User: The target is V-type ATP synthase subunit F from Candidatus Desantisbacteria.

Target sequence: MNKVAVIGVESSVLVFKFLNVDVFPVKDARGCVEVLRKIIGKYSIIFIDELFIDEASSLISESDRDIAMTIIPLPLQGRSSGNAVKRIKDFIRKAMGISVS

Starting minibinder: SELLEIIMGLKPESFEELKKELEELIEELEPKNKKGAEKAFNFVLEWYENGEYEKAKATAIILIIVAYLKIEKQEAAQ

Here is the predicted structure of the unmutated complex.
Amino acid sequence: MNKVAVIGVESSVLVFKFLNVDVFPVKDARGCVEVLRKIIGKYSIIFIDELFIDEASSLISESDRDIAMTIIPLPLQGRSSGNAVKRIKDFIRKAMGISVS
Amino acid sequence: SELLEIIMGLKPESFEELKKELEELIEELEPKNKKGAEKAFNFVLEWYENGEYEKAKATAIILIIVAYLKIEKQEAAQ
């Protein structure tokens, strides 16, 4: 079981469809918990929008005992300032070689 | 969004560049974020060694993005 899943609001997670991962768009925290219950144990890594972490906290705590998987909060909320995005862009330019430097 | 623009432009040439950057970023994470990131990194390494190159590269890119965002939040909280 070597799969990656992303759960979050559609507008926030649509971008991950380009990275060959399974995307589960949801409308709210209850939808997130419903999806998580269905897919927990089927994925090695599950990324969950930080917006929903409090509601999902009991399932996340249960998963911490499973060495075969991890759940990682996605910090997509709010202050998408310029700084982190700039560092990400700079790294990608470096990693893609001269054409983007 | 800017994340969409970044992800659509991703064509990393080498897994070693992704691996090196992710290792450095994980060392910058607060303890509460570090354990999960290390576990995910170990999955990425295993997948790459087993020939699952696309999955490993895609996952490494996501982890790098997430780590930068978490580090930004850590710095803003200081």

Expert: None of these binders has been made or tested; all structures and binding effects are predictions.

User: Quick question: does W47A make the binder bind the target better?

Expert: No, predicted binding stays about the same. Trp47, in the binder's third helix, hydrogen-bonds to target Asn2 and rests against Val4, Ser44 and Ile45. Alanine keeps no steady contact, but the binder docks differently, which may mask the loss. The starting design remains the parent.

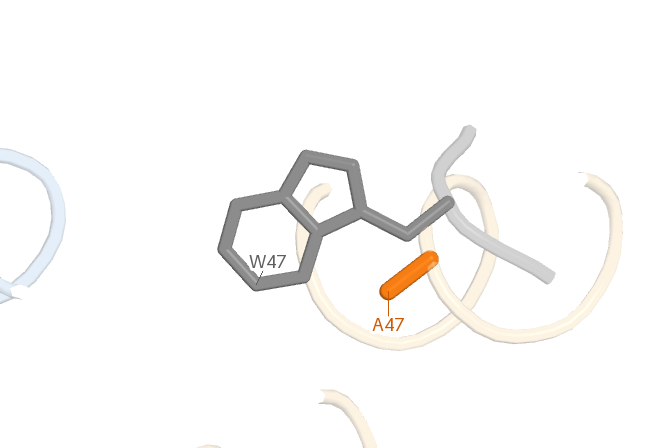
W47A with the old binder overlaid on the new pose, old side chain gray and new orange; target residues, blue in the close-ups, are too distant to appear. Throughout, dashed lines are the polar contacts of just the one model drawn; some don't hold up in repeat predictions, and the text doesn't count them.

User: Is the L69M variant predicted to bind more strongly?

Expert: No, it appears to bind more weakly. Leu69, in the binder's fourth helix, sits against target Pro75. Flexible methionine may fit less snugly, but its pose is too uncertain to tell. Leucine stays.

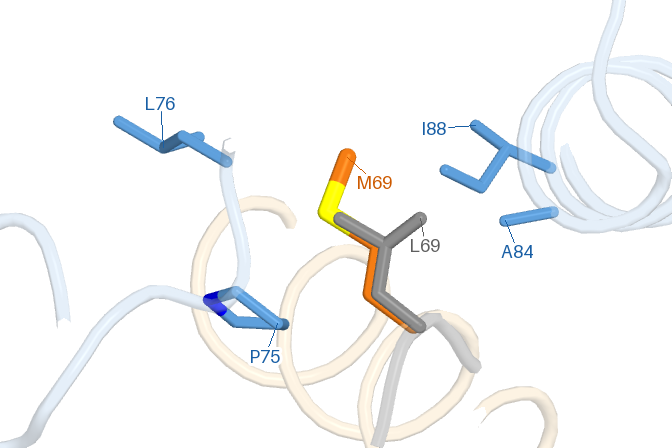
L69M with target Pro75, Leu76, Ala84 and Ile88.

User: Does E52D do anything to binding at all?

Expert: Yes, it strengthens predicted binding and becomes the parent. Glu52, in a binder loop, hydrogen-bonds to target Asn2, whereas the shorter aspartate has no lasting partner. The contacts don't explain the gain.

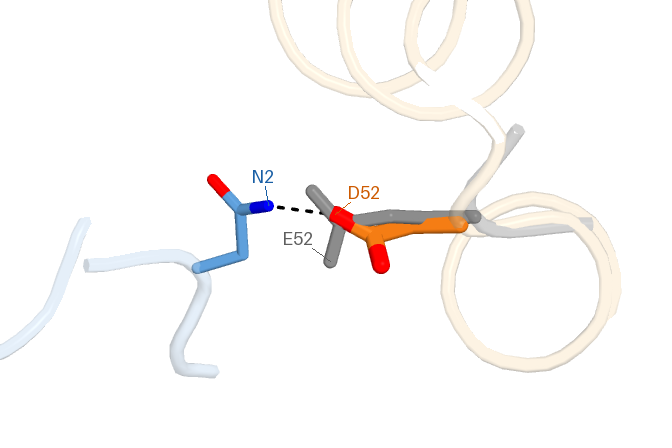
E52D with target Asn2.

User: Does D52Y improve binding?

Expert: No, predicted binding stays about the same. Tyrosine only grazes target Asn2, and binder Pro12 and Ala58 lose touch with target Met96 and Leu19. The ring seems to find little to cover, so Asp52 stays.

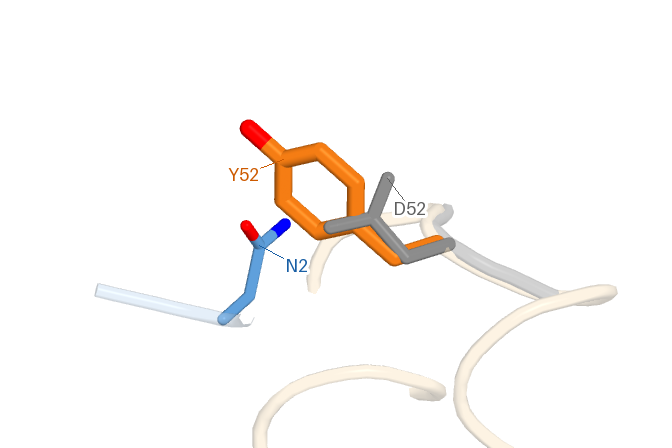
D52Y with target Asn2.

User: Is L25F+E28H predicted to bind more strongly?

Expert: No, it appears comparable. In the binder's second helix, Leu25 brushes target Arg87 and Glu28 forms a salt bridge with it. Neither replacement holds a contact, and the pose changes, making the bridge's value hard to judge. The parent stands.

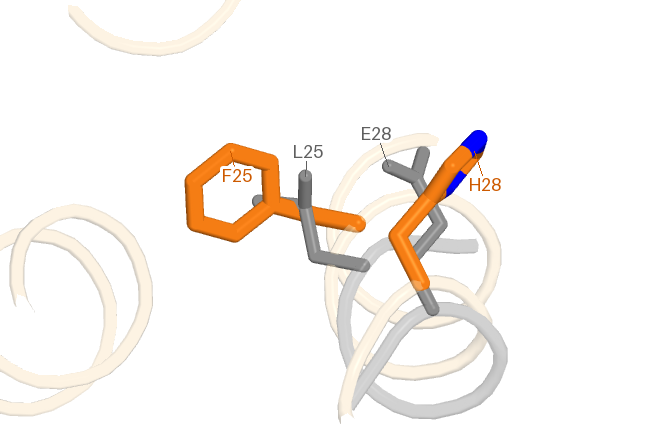
L25F+E28H with the old binder overlaid on the new pose and no target residue near enough to draw.

User: Does V66S affect binding at all?

Expert: Yes, it greatly strengthens predicted binding and becomes the parent. Val66, in the binder's fourth helix, packs against target Phe47 and Leu74. Serine instead hydrogen-bonds to the backbone of target Pro73, which valine's side chain cannot do. That may help, though other contacts shift too: binder Lys11 gains a bond to the target's Phe18 backbone, while binder Ile64 and Ile65 leave target Phe91 and Ile88.

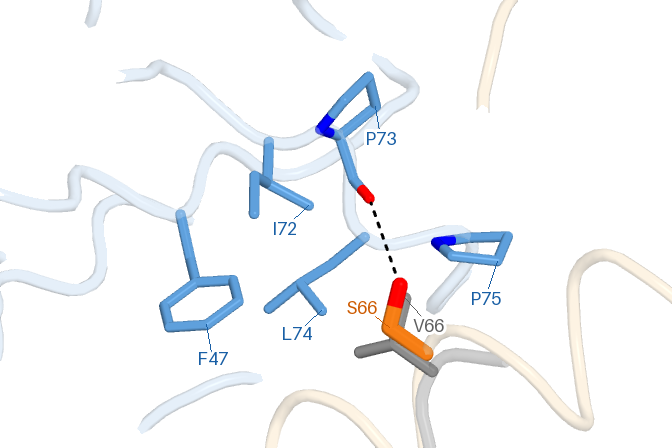
V66S with target Phe47 and Ile72 through Pro75.

User: Does E17V make it bind better?

Expert: No, predicted binding is far worse. Glu17, in the binder's second helix, skims target Phe91. Valine reaches target Ala95, but binder Leu10 loses target Phe91 and Ile92, and binder Leu3 loses target Val15. A poor helix former, valine may unsettle the neighboring packing. Glutamate stays.

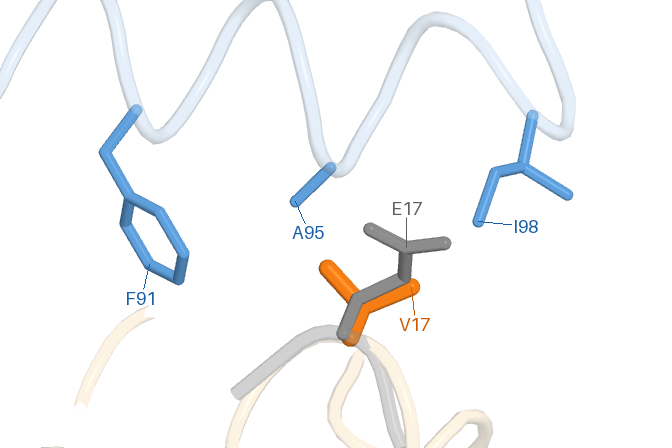
E17V with target Phe91, Ala95 and Ile98.

User: Is L69F predicted to bind more strongly?

Expert: Yes, it appears stronger and becomes the parent. Phenylalanine keeps leucine's contact with target Pro75 and adds Ala84 and Val85. A broad, rigid ring plausibly covers this nonpolar patch better than leucine or methionine. Binder Glu2 also gains a salt bridge to target Lys89, and binder Asp52 meets target Lys3.

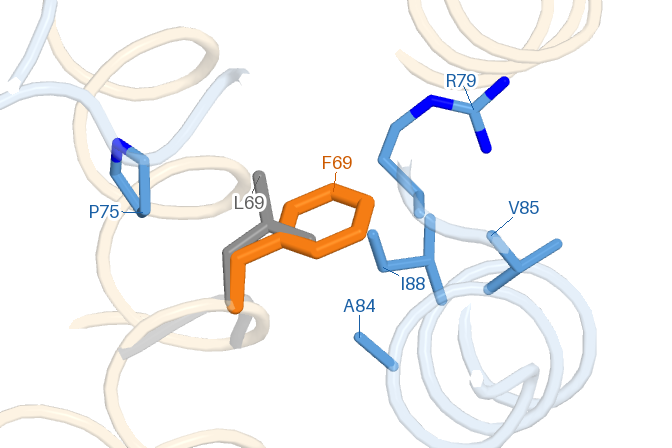
L69F with target Pro75, Ala84, Val85 and Ile88.

User: Does L63Q do anything to binding?

Expert: Yes, it weakens predicted binding. Leu63, in the binder's fourth helix, lies against target Phe47; glutamine ends up against target Phe91 in a different pose. A polar amide probably suits the original greasy site poorly. Leucine stays.

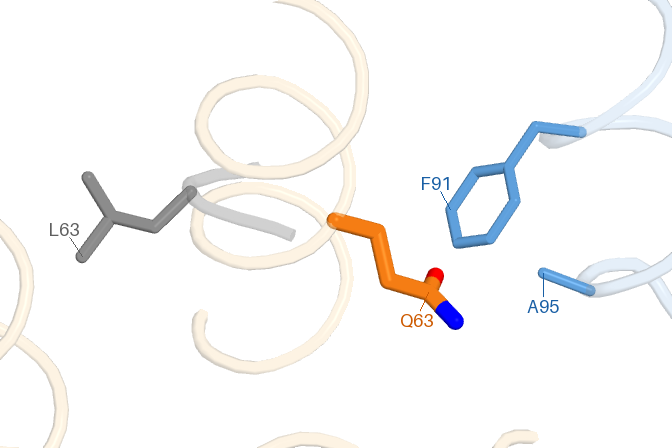
L63Q with target Phe91 and Ala95, the old binder overlaid on the new pose.

User: Does F43K+K55R help it bind?

Expert: No, predicted binding is far worse, so the parent stands. Binder Phe43 covers target Ser44, Ile45, Ala68 and Met69, while binder Lys55 touches target Lys3 and Val4 and bonds to the Asn20 backbone. In the changed pose, Lys43 meets target Val15, and Arg55 bonds to the target backbone at Leu76 and Gln77. Swapping a well-packed ring for a charge could be costly, but neither mutation is isolated.

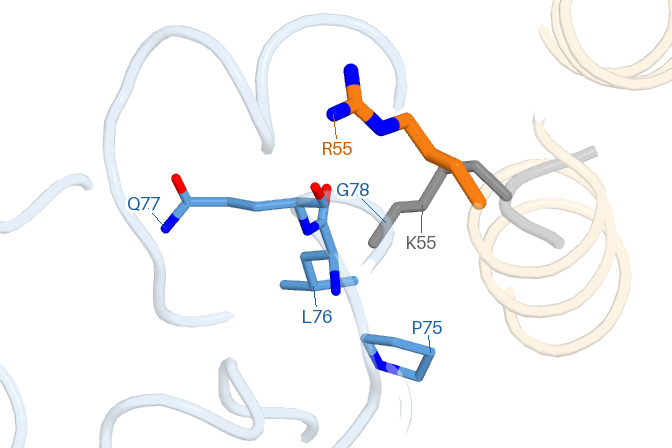
K55R with target Pro75 through Gly78, the old binder overlaid on the new pose.

User: Is G36D predicted to bind more strongly?

Expert: No, it appears much weaker. Gly36, in the binder's third helix, just brushes target Thr70 and Ile72. Aspartate adds only a glancing touch on Ile71, while binder Ile6, Lys11 and Asp52 lose contacts. A carboxylate without a partner may be poorly accommodated against this strand. Glycine stays.

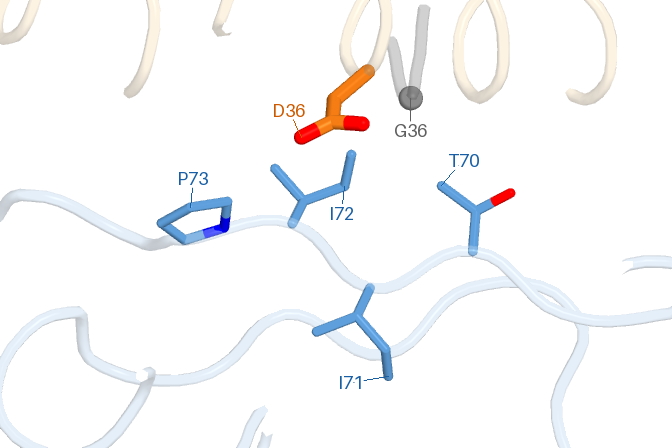
G36D with target Thr70 through Pro73.

User: Does I61T change binding at all?

Expert: Yes, it weakens predicted binding. Both side chains touch target Leu19 from the binder's fourth helix, but with threonine, binder Lys11 loses Leu19 and its bond to the target's Phe18 backbone. The smaller, more polar residue may support this cluster less well. Isoleucine stays.

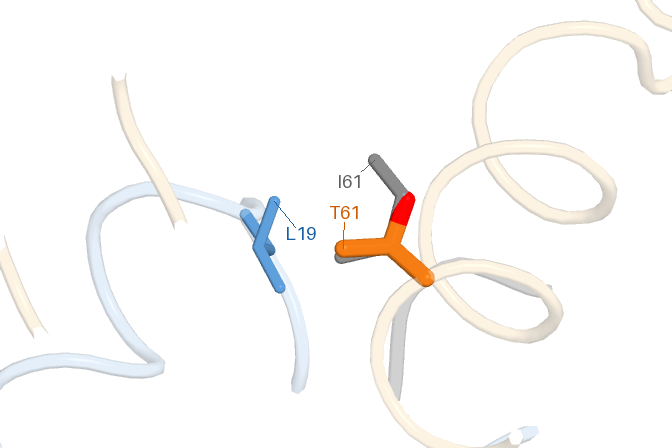
I61T with target Leu19.

User: Does G9L+E13V make it bind better?

Expert: Yes, predicted binding goes up, and this design becomes the parent. Gly9, in the binder's first helix, and Glu13, in the following loop, hardly reach the target. Leu9 now packs against target Ile92, and Val13 against Phe91 and Met96. Both put nonpolar surface on a hydrophobic helix face, though their contributions can't be separated. The salt bridge to target Lys89 passes from binder Glu2 to Glu5.

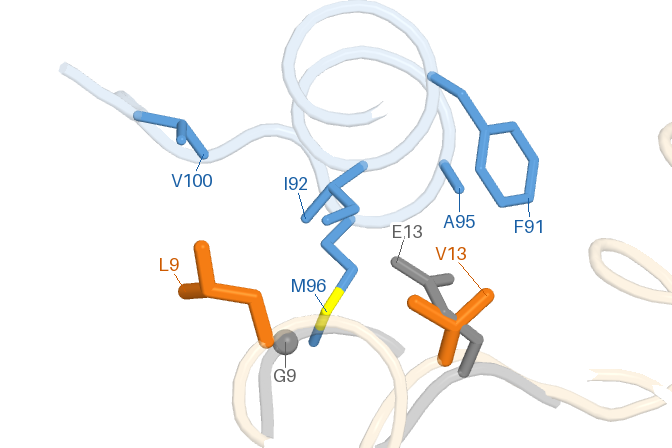
G9L+E13V with target Phe91, Ile92, Ala95 and Met96.

User: Is E21F predicted to bind more strongly?

Expert: No, it appears far weaker. Glu21, in the binder's second helix, rests on target Phe91. Phenylalanine adds target Ile88, but binder Pro12 and Val13 lose target Met96, and binder Glu17 loses Phe91. The ring may wedge those neighbors away. Glutamate stays.

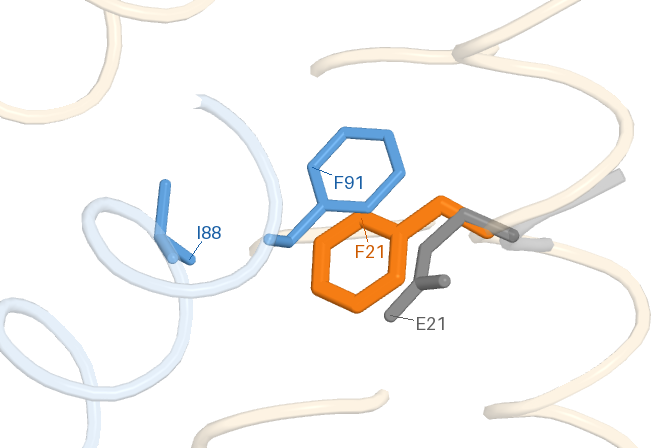
E21F with target Ile88 and Phe91.

User: Does E72D do anything to binding?

Expert: Not really, it's predicted to be neutral. Glu72, in the binder's fourth helix, hydrogen-bonds to target Ser80, Ser81 and the backbone from Gly82 to Ala84. Shorter aspartate keeps only the Ser81 bond and contact with Ala84, suggesting the full network is dispensable. The parent stands.

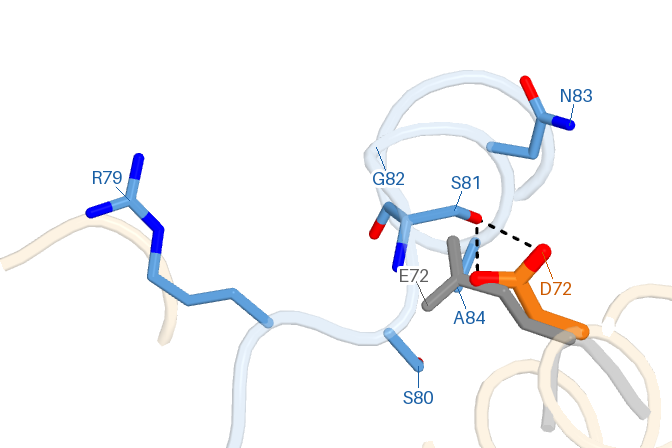
E72D with target Arg79 through Ala84.

User: Does S66Y+F69L improve binding?

Expert: No, predicted binding stays about the same. In this parent, Ser66 only lightly touches target Ile72 through Pro75; tyrosine packs along that stretch. Leu69 keeps target Pro75 but gives up Ala84. Binder Lys70 trades its bond to the target's Pro73 backbone for a salt bridge with Glu50. Gains and losses may cancel, and the parent stands.

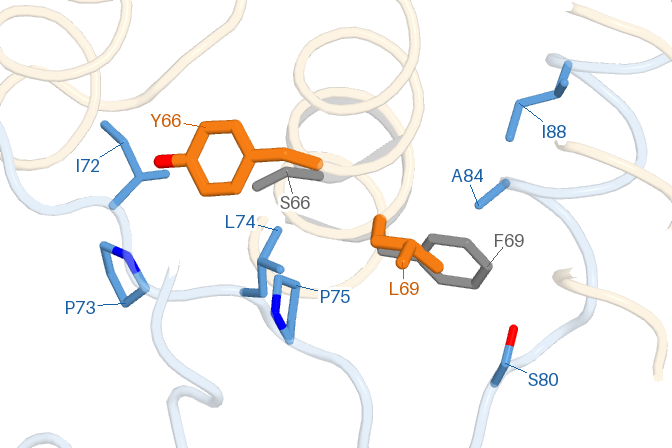
S66Y+F69L with target Ile72 through Pro75, Ala84 and Ile88.

User: Which design is best overall, and what does this target want?

Expert: The best carries G9L+E13V+E52D+V66S+L69F. It has a confidently modelled interface and is predicted to bind far better than the start.

Final sequence: SELLEIIMLLKPVSFEELKKELEELIEELEPKNKKGAEKAFNFVLEWYENGDYEKAKATAIILIISAYFKIEKQEAAQ

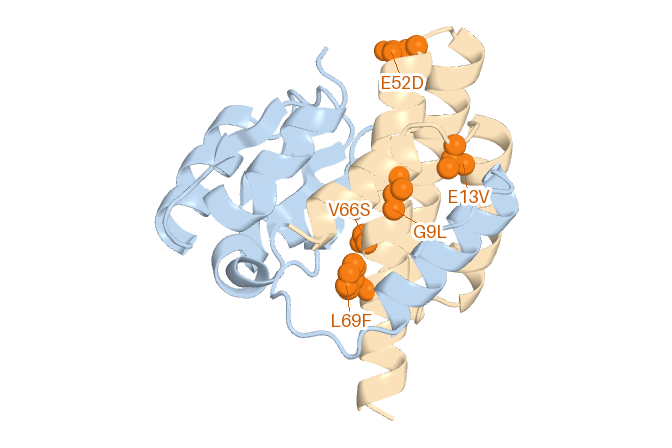
The final complex, target pale blue and binder pale orange, with side chains that differ from the start as orange spheres.

The predictions favor broad hydrophobic coverage. Binder Ile7, Ile61, Ile62 and Leu63 cover the patch formed by target Phe16, Leu19 and Phe47. Binder Leu9, Leu10 and Val13 meet the target helix at Phe91, Ile92 and Met96, binder Phe43 sits on target Ile45 and Met69, and an aromatic ring at binder position 69 suits target Pro75 and Ala84.

At binder position 66, serine is favored over valine, though tyrosine is tolerated alongside Leu69. Aspartate is favored over glutamate at 52, and either acid serves at 72.

The predictions argue against polar replacements at binder positions 61 and 63, aspartate at 36, methionine at 69 and the F43K+K55R pair. They also favor keeping binder Glu17 and Glu21, where valine and phenylalanine, respectively, gain local contact while neighboring packing is lost.